# Side-chain replacements in a minibinder for YcgN

The target is a YcgN family cysteine cluster protein from Pseudomonadota.

Target sequence: MRDRFWEHYSLGELNRREWEALCDGCGQCCLKRRVADGEVTVYSVACELLDIDTARCRDYANRLHRVPTCHELTPVSVPRYQDRLPGTCAYVRVHRGQPLPSWHPLLAGDRTRMRRKGITVSHYAIPSGTLSRRQKERHVMSRWSVGKRQQPATAPHSRRSTANSGRER

Starting binder: MMTELAQRFQAHMQRLFGGAESEDHARDIYRSQQEVFRANNYADPDWPRILKEAFEARIAELRQ

Predicted starting complex, target first:
């Protein structure tokens, strides 16, 4: 992988190894969400395929077929979905020219720091298998108007990019 | 009376801070949770208070 590639290249310029390394494994994009009337609602309810304890998709290869609402992240799709993705998502941050969080594995050397900080969904997500739509509404975690979510400052030397998905969620 | 979301958030924060083994570790959790919740526009308007209360309770435990 190229040195500090997240600071120097757009998402479309990343190779496969760089693309896969950019995902921090937080599991947040695998939380259930609703987009309606210009508003994004995220629930603390996990996708059916998410292994909550590991924050990893149990069937990454077939996820797009098995879960109709699952999205493949690519250089084209990240800009389209950026307002639905977690605000700490590295793909969104590189696309927007924003710094990675200090706990990101590329900066910290592994995932130990983010685990100690409680960043993954393993700390709060519940399984979806027993919840009705009405019951899910009791688990609203986050809500914002499209384009109005708070954002960190733009990183020096970063470029906006498009991204190719590689997440195991 | 707290909403269901607020009750779950409180329980989650208590569990998370329960894993803090020092005051520095607890402060690190506190700052990082603030970053994540701000970045994600956490819906519960009481989240800053609930986070702070769980943090302060853990600090008090660690000082005993």
């Amino acid at each position: 992988m190229r040195d500090r590639f997240w600071e120097h290249y757009s998402l479309g310029e990343l190779n496969r190894r760089e693309w896969e390394a950019l995902c921090d494994g937080c599991g947040q994009c695998c939380l259930k969400r609703r987009v309606a009337d210009g508003e994004v609602t995220v629930y603390s309810v996990a996708c059916e395929l998410l292994d909550i304890d590991t924050a990893r998709c149990r069937d990454y290869a077939n996820r797009l077929h098995r879960v109709p609402t699952c999205h493949e992240l690519t250089p084209v799709s990240v800009p389209r979905y950026q307002d639905r993705l977690p605000g700490t998502c590295a793909y969104v941050r590189v696309h927007r020219g924003q710094p990675l969080p200090s706990w990101h594995p590329l900066l910290a050397g592994d995932r130990t720091r983010m685990r100690r900080k409680g960043i993954t969904v393993s700390h709060y997500a519940i399984p979806s298998g027993t919840l009705s739509r009405r019951q899910k509404e009791r688990h609203v975690m986050s809500r914002w108007s499209v384009g109005k979510r708070q954002q960190p400052a733009t990183a020096p030397h970063s470029r906006r990019s498009t991204a190719n998905s590689g997440r195991e969620r | 009376m707290m909403t269901e979301l607020a009750q779950r958030f409180q329980a989650h924060m208590q569990r998370l801070f329960g894993g803090a083994e020092s005051e520095d570790h607890a402060r690190d959790i506190y700052r990082s949770q603030q970053e994540v919740f701000r970045a994600n526009n956490y819906a519960d308007p009481d989240w800053p208070r609930i986070l702070k209360e769980a943090f302060e309770a853990r600090i008090a435990e660690l000082r005993q």

Every structure and binding effect described here is computed, not measured.

## Trial 1

Is a binder with histidine 25 to glutamate and alanine 43 to valine worth pursuing?

Result: Not for binding, which is predicted to stay about the same. Glu25 loses histidine's hydrogen bonds to target Arg116. Val43 keeps its backbone bond to target Met141 and adds packing against target Arg143, so loss and gain may cancel. The starting design remains the baseline.

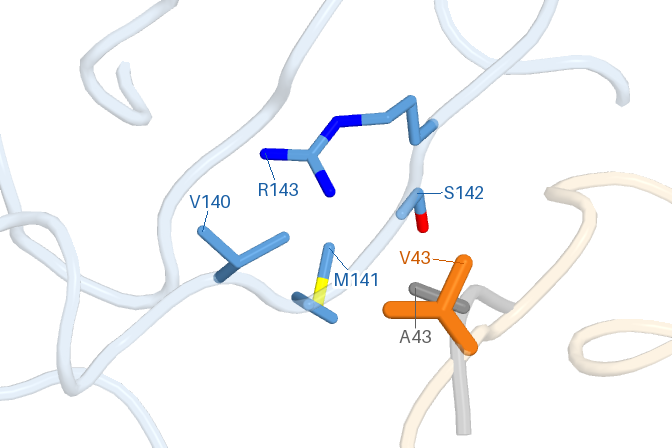
Alanine 43 to valine near target Met141 and Arg143, with the old side chain gray, the new orange and target residues blue. Only one of the repeated predictions is pictured each time, with dashes for its possible hydrogen bonds; a bond that most other predictions lack is treated as absent in the text.

## Trial 2

Would glutamine 33 to histidine, glutamate 35 to lysine and alanine 43 to serine make a stronger or weaker binder?

Result: Weaker, by prediction, with no reliable bound structure. In the baseline, Gln33 hydrogen-bonds to the target backbone at Lys117 and Gly118, which a rigid ring may struggle to match. Lys35 could also repel target Arg93.

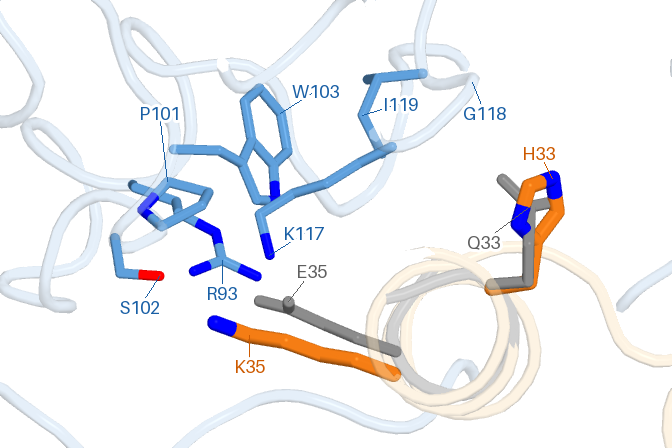
Glutamine 33 to histidine and glutamate 35 to lysine, overlaid on the earlier pose near target Arg93, Lys117 and Gly118.

## Trial 3

Imagine the baseline with only glutamate 4 to lysine and asparagine 41 to phenylalanine. How would its affinity compare?

Result: Predicted affinity is lower, and the binder's placement is uncertain. Its loop residue Asn41 normally pairs backbones with target Arg143 and rests against target Trp144, where phenylalanine may be too bulky. Lys4 also brings positive charge near target Arg138.

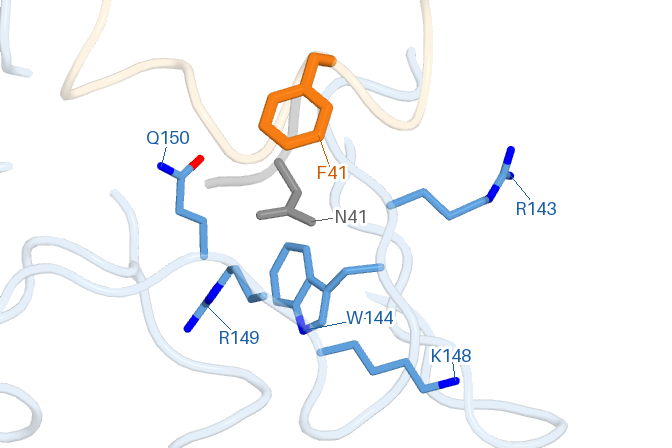
Asparagine 41 to phenylalanine, overlaid on the earlier pose near target Arg143 and Trp144.

## Trial 4

Do leucine 16 to serine, isoleucine 29 to glutamine and alanine 43 to tyrosine together favor or disfavor binding?

Result: They disfavor predicted binding, and no convincing complex emerges. Serine may be too small and polar to replace leucine against target Gly118, while tyrosine may crowd the backbone pairing with target Met141.

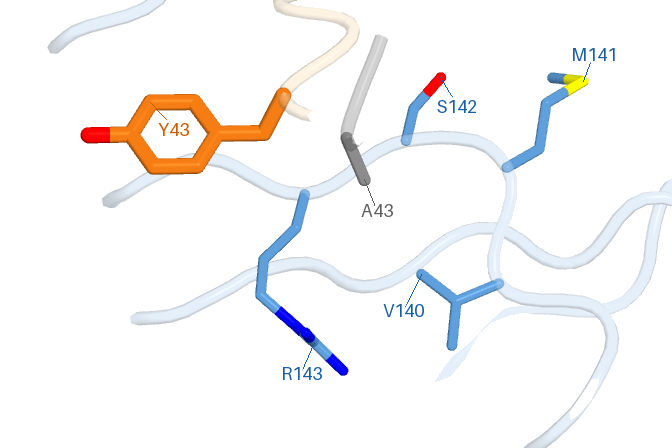
Alanine 43 to tyrosine, overlaid on the earlier pose near target Met141 and Ser142.

## Trial 5

Do glutamine 33 to lysine and valine 36 to leucine leave binding unchanged?

Result: No, predicted binding goes down. Without a dependable structure, the reasons are guesses. Lysine puts a positive charge beside target Lys117 where a neutral amide made hydrogen bonds, and leucine adds bulk near target Ile119.

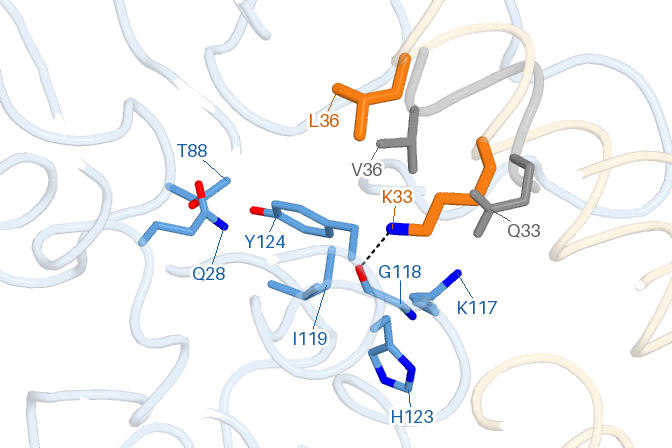
Glutamine 33 to lysine and valine 36 to leucine near target Lys117, Gly118 and Ile119.

## Trial 6

Would glutamine 33 to aspartate with alanine 43 to histidine be a step backward?

Result: Yes, predicted binding worsens, and the pose is unresolved. Aspartate's charge might suit target Lys117, but it is shorter than glutamine and cannot donate hydrogen bonds. Histidine may also crowd target Ser142.

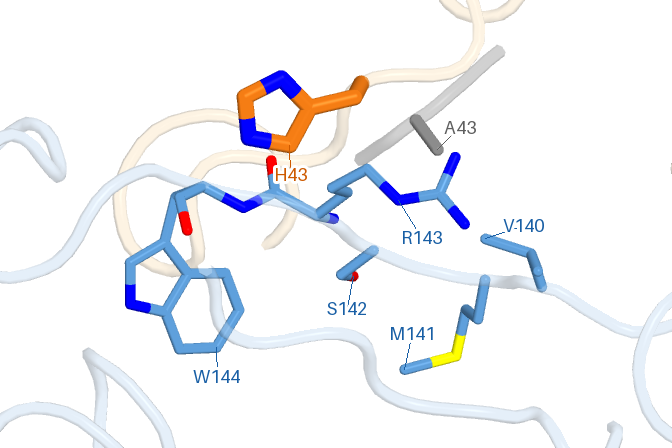
Alanine 43 to histidine, overlaid on the earlier pose near target Met141 and Ser142.

## Trial 7

Is the variant with leucine 16 to valine and phenylalanine 37 to glutamine worth pursuing?

Result: Yes, it is predicted to bind better and becomes the baseline. Position 16 shifts its packing from target Gly118 to Lys117, while neither residue at 37 makes a lasting contact. Binder Leu5 gains packing with target Ser44 and Met141, and binder Arg8 with target Tyr124. A better-seated first helix may outweigh the contacts His25 loses with target Arg116.

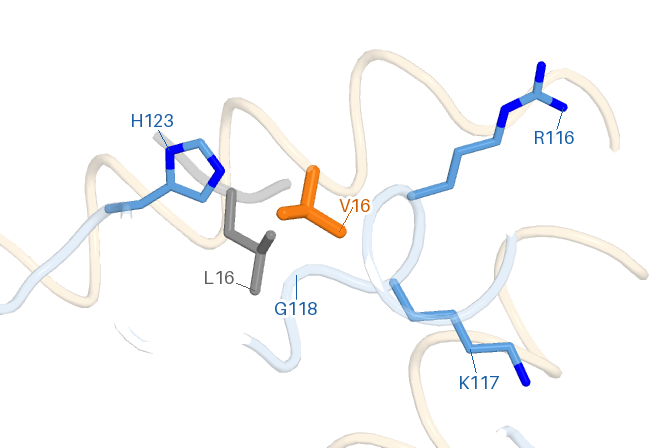
Leucine 16 to valine near target Lys117 and Gly118.

## Trial 8

With arginine 8 to asparagine, aspartate 28 to glutamate and serine 32 to glutamate, would you expect a stronger or weaker binder?

Result: Far weaker, by prediction, with no trustworthy pose. Baseline Arg8 hydrogen-bonds to the target backbone at Tyr124 and Ala125, probably beyond asparagine's reach. Binder Asp28 and Ser32 both engage target Lys117, and longer glutamates may fit poorly despite their complementary charge.

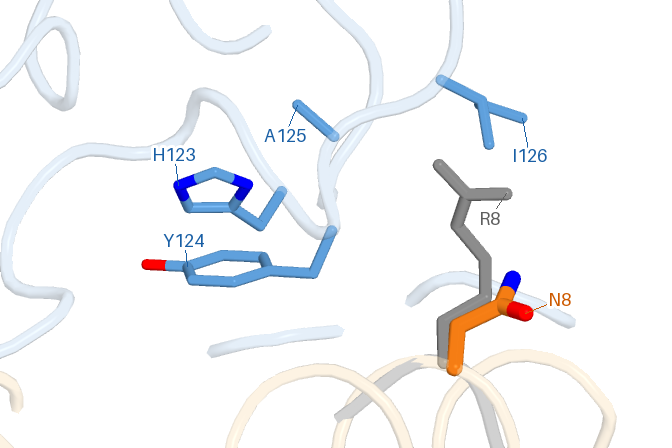
Arginine 8 to asparagine, overlaid on the earlier pose near target Tyr124 and Ala125.

## Trial 9

Suppose only glutamate 4 to glutamine and asparagine 40 to valine are introduced. How does affinity compare?

Result: Computed affinity is much lower, and no clear binding arrangement appears. Binder Glu4 only grazes the target, whereas Asn40 hydrogen-bonds to target Gln28 and Gly87. Valine's side chain cannot do that, making it the likelier cause.

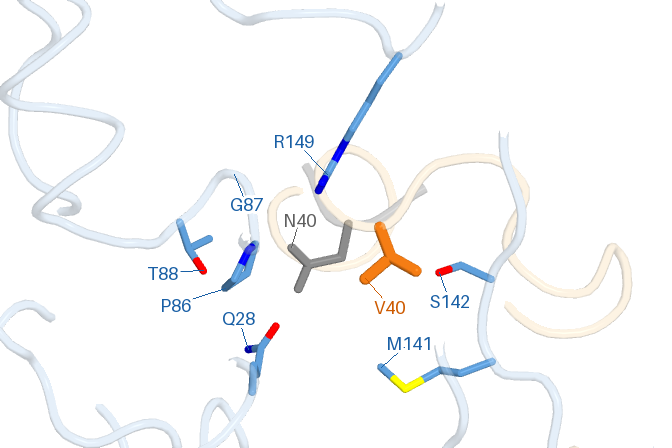
Asparagine 40 to valine near target Gln28, Gly87 and Ser142.

## Trial 10

Does pairing glutamate 4 to lysine with glutamate 35 to lysine favor or disfavor binding?

Result: It strongly disfavors predicted binding, leaving the complex undefined. In this baseline, Glu35 forms a salt bridge with target Arg93 and lies against target Pro101. Lysine would turn attraction into repulsion, though the reversal at position 4 may contribute too.

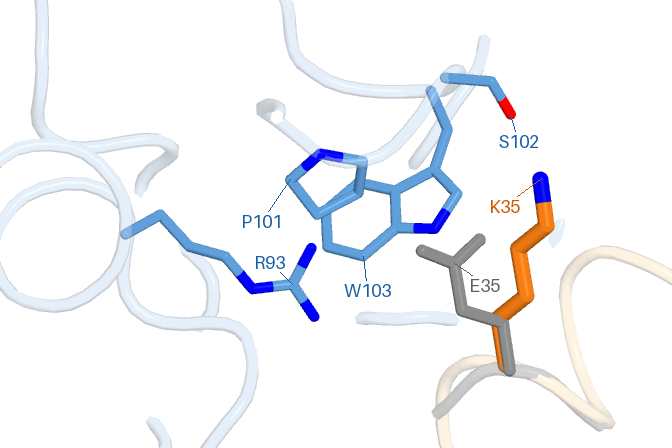
Glutamate 35 to lysine, overlaid on the earlier pose near target Arg93 and Pro101.

## Trial 11

Do alanine 6 to glutamate, alanine 26 to valine and asparagine 41 to glycine leave binding unchanged?

Result: Yes, predicted binding is roughly unchanged, and the baseline stays. Positions 6 and 26 make no persistent target contact before or after. Gly41 gives up asparagine's packing against target Trp144, suggesting that this contact is dispensable.

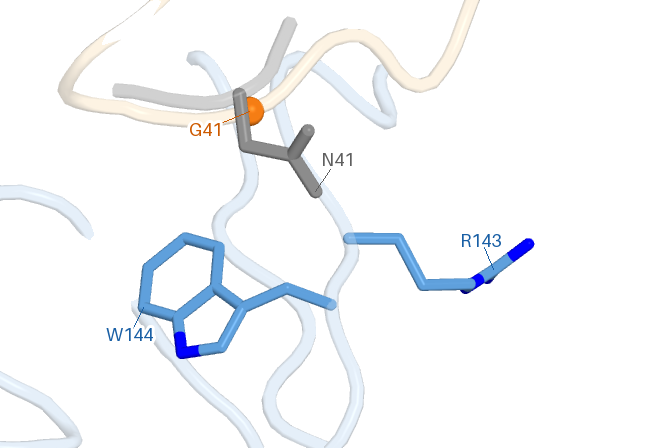
Asparagine 41 to glycine near target Arg143 and Trp144.

## Trial 12

Would glutamate 4 to lysine, isoleucine 29 to glutamate and glutamine 33 to glutamate be a step backward?

Result: Yes, modelled binding worsens. Glu29 gains a salt bridge with target Lys117, but binder Asp28 loses its own. Glu33 also drops glutamine's hydrogen bonds to the target backbone, so the added acids appear to cost more than they supply.

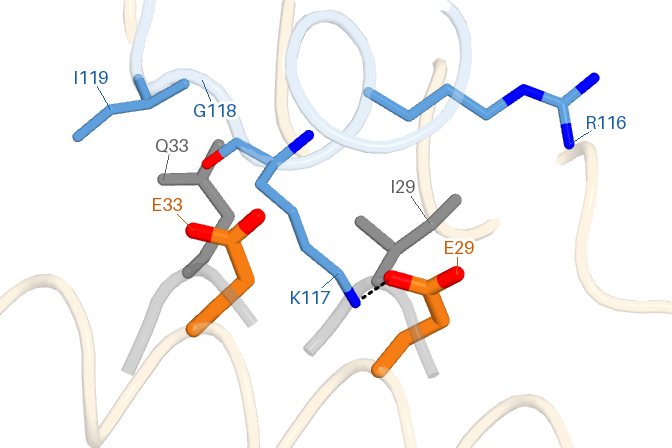
Glutamine 33 to glutamate and isoleucine 29 to glutamate near target Lys117 and Gly118.

## Trial 13

Is leucine 5 to asparagine with histidine 12 to serine worth pursuing?

Result: Yes, predicted binding improves, and both replacements enter the baseline. Where leucine only packed, Asn5 hydrogen-bonds to target Ser44, Tyr124 and His139. Ser12 packs less widely than histidine and bonds to the target backbone at His123 instead of Gly118. The new polar contacts may help, but neither replacement is tested alone.

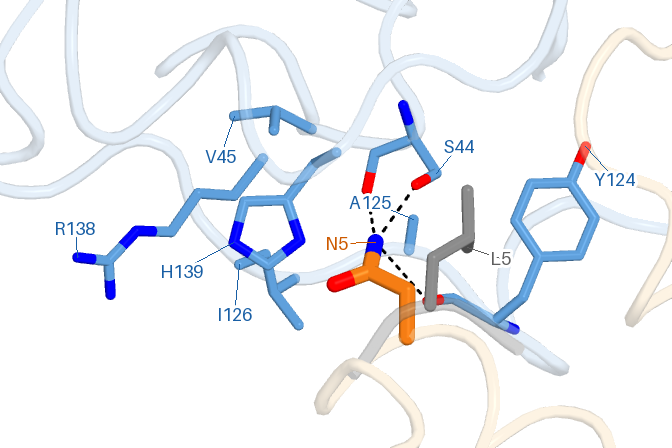
Leucine 5 to asparagine near target Ser44, Tyr124 and His139.

## Trial 14

Would asparagine 5 to leucine, asparagine 41 to glycine and tryptophan 47 to leucine give a stronger or weaker binder?

Result: Much weaker, by prediction, with no credible placement. The replacements remove the side chains that bond to target Ser44, His139 and Arg149, along with the large ring that rests on target Tyr124. Any of these losses could matter.

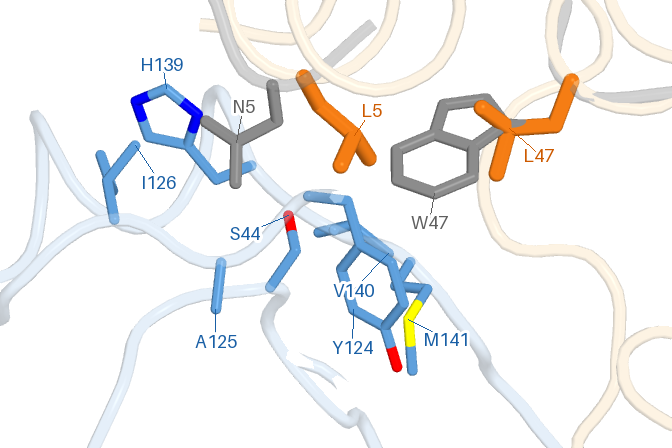
Asparagine 5 to leucine and tryptophan 47 to leucine, overlaid on the earlier pose near target Ser44, Tyr124 and His139.

## Trial 15

Imagine the baseline with asparagine 5 to leucine, aspartate 24 to alanine and asparagine 41 to glycine. How would its affinity compare?

Result: Predicted affinity is far higher, making this the baseline. The binder shifts, and Leu5 exchanges asparagine's hydrogen bonds for packing against target Arg138. Binder Glu4 and Arg8 join it there, Glu4 with a salt bridge. Gly41 keeps the backbone bond to target Arg143.

Compared with trial 14, this variant retains Trp47 and gains Ala24. Position 24 has no stable target contact, so Trp47 plausibly matters, although alanine could also stabilize its helix.

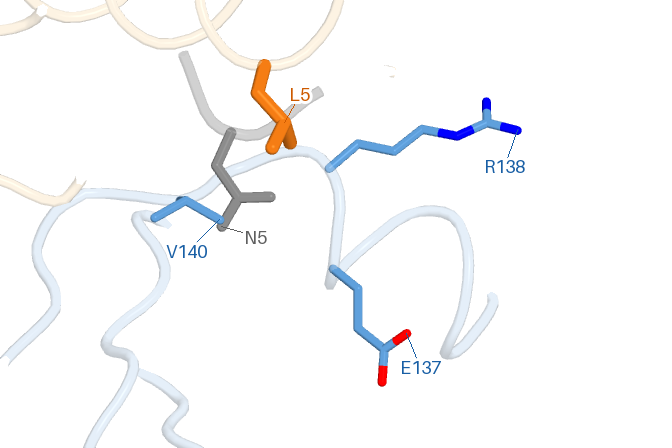
Asparagine 5 to leucine near target Arg138, with the old binder overlaid on the new pose.

## Trial 16

Do glutamate 21 to proline and histidine 25 to glutamate favor or disfavor binding?

Result: They strongly disfavor computed binding. Target Arg116 loses both its salt bridge to Glu21 and its hydrogen bonds to His25. The binder moves, and its packing around target Arg138 disappears. Since Glu25 is tolerated in trial 1, the cause may be the proline, the double loss or this baseline's different pose.

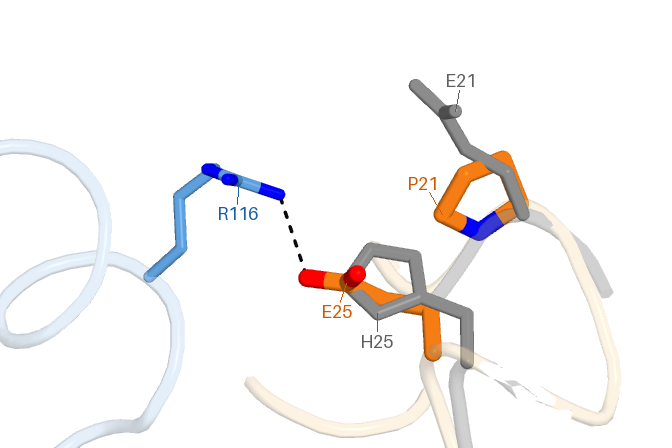
Histidine 25 to glutamate and glutamate 21 to proline near target Arg116, with the old binder overlaid on the new pose.

## Trial 17

Do arginine 8 to phenylalanine, histidine 25 to aspartate and alanine 43 to valine leave binding unchanged?

Result: No, predicted binding falls sharply. Position 8 leaves target Arg138 and His139 for the stretch from His123 to Pro127 as the pose shifts. This new packing apparently cannot repay the loss of binder Glu4's salt bridge and of His25's hold on target Arg116.

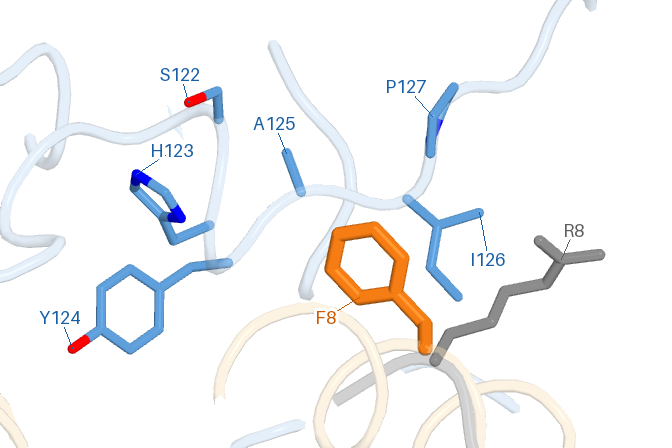
Arginine 8 to phenylalanine near target His123 through Pro127, with the old binder overlaid on the new pose.

## Trial 18

Would arginine 8 to leucine, arginine 15 to alanine and aspartate 28 to glutamine be a step backward?

Result: Yes, predicted binding worsens greatly. Neutral Gln28 loses the salt bridge to target Lys117 and lies against target His123. Leu8 meets target Val140 instead of Arg138 and His139, and the shifted binder also loses Glu4's salt bridge. Losing charge pairs on both helices may explain the drop.

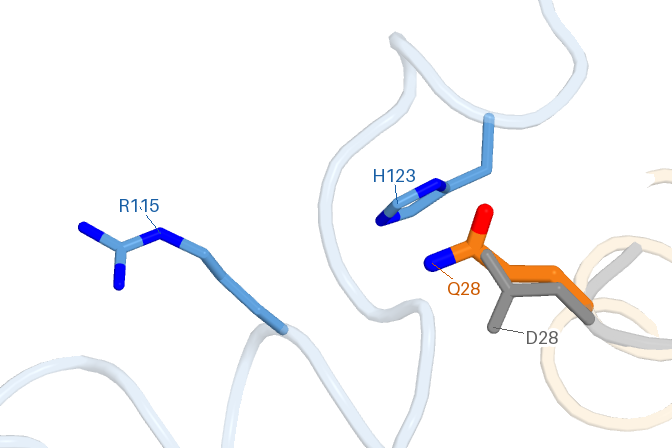
Aspartate 28 to glutamine near target Arg115 and His123, with the old binder overlaid on the new pose.

## What the target wants

The best design by prediction comes from trial 15 and ranks far above the start. It carries histidine 12 to serine, leucine 16 to valine, aspartate 24 to alanine, phenylalanine 37 to glutamine and asparagine 41 to glycine.

Final binder: MMTELAQRFQASMQRVFGGAESEAHARDIYRSQQEVQRANGYADPDWPRILKEAFEARIAELRQ

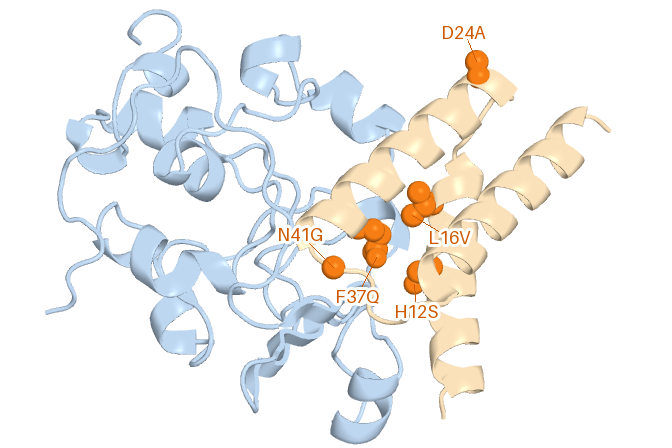
The final complex, with the target pale blue, the binder pale orange and side chains that differ from the start as orange spheres.

The predictions favor well-placed acids facing the target's basic residues: binder Glu4, Glu21 and Asp28 pair with target Arg138, Arg116 and Lys117, respectively. They also favor hydrogen-bonding side chains at binder Arg8, His25, Ser32, Gln33, Glu35, Gln37 and Asn40. Nonpolar packing comes from binder Leu5 against target Arg138, Phe9 and Met13 against target Met141, and Val16 against target His123 and Tyr124. Small residues suit loop positions 41 and 43, and Trp47 appears worth keeping.

Because the replacements come in groups, these preferences are inferences. The predictions argue against bulky rings at 41 or 43, lysine at 4 or 35, replacing Gln33 or Asn40, and gaining new contacts at the expense of established salt bridges.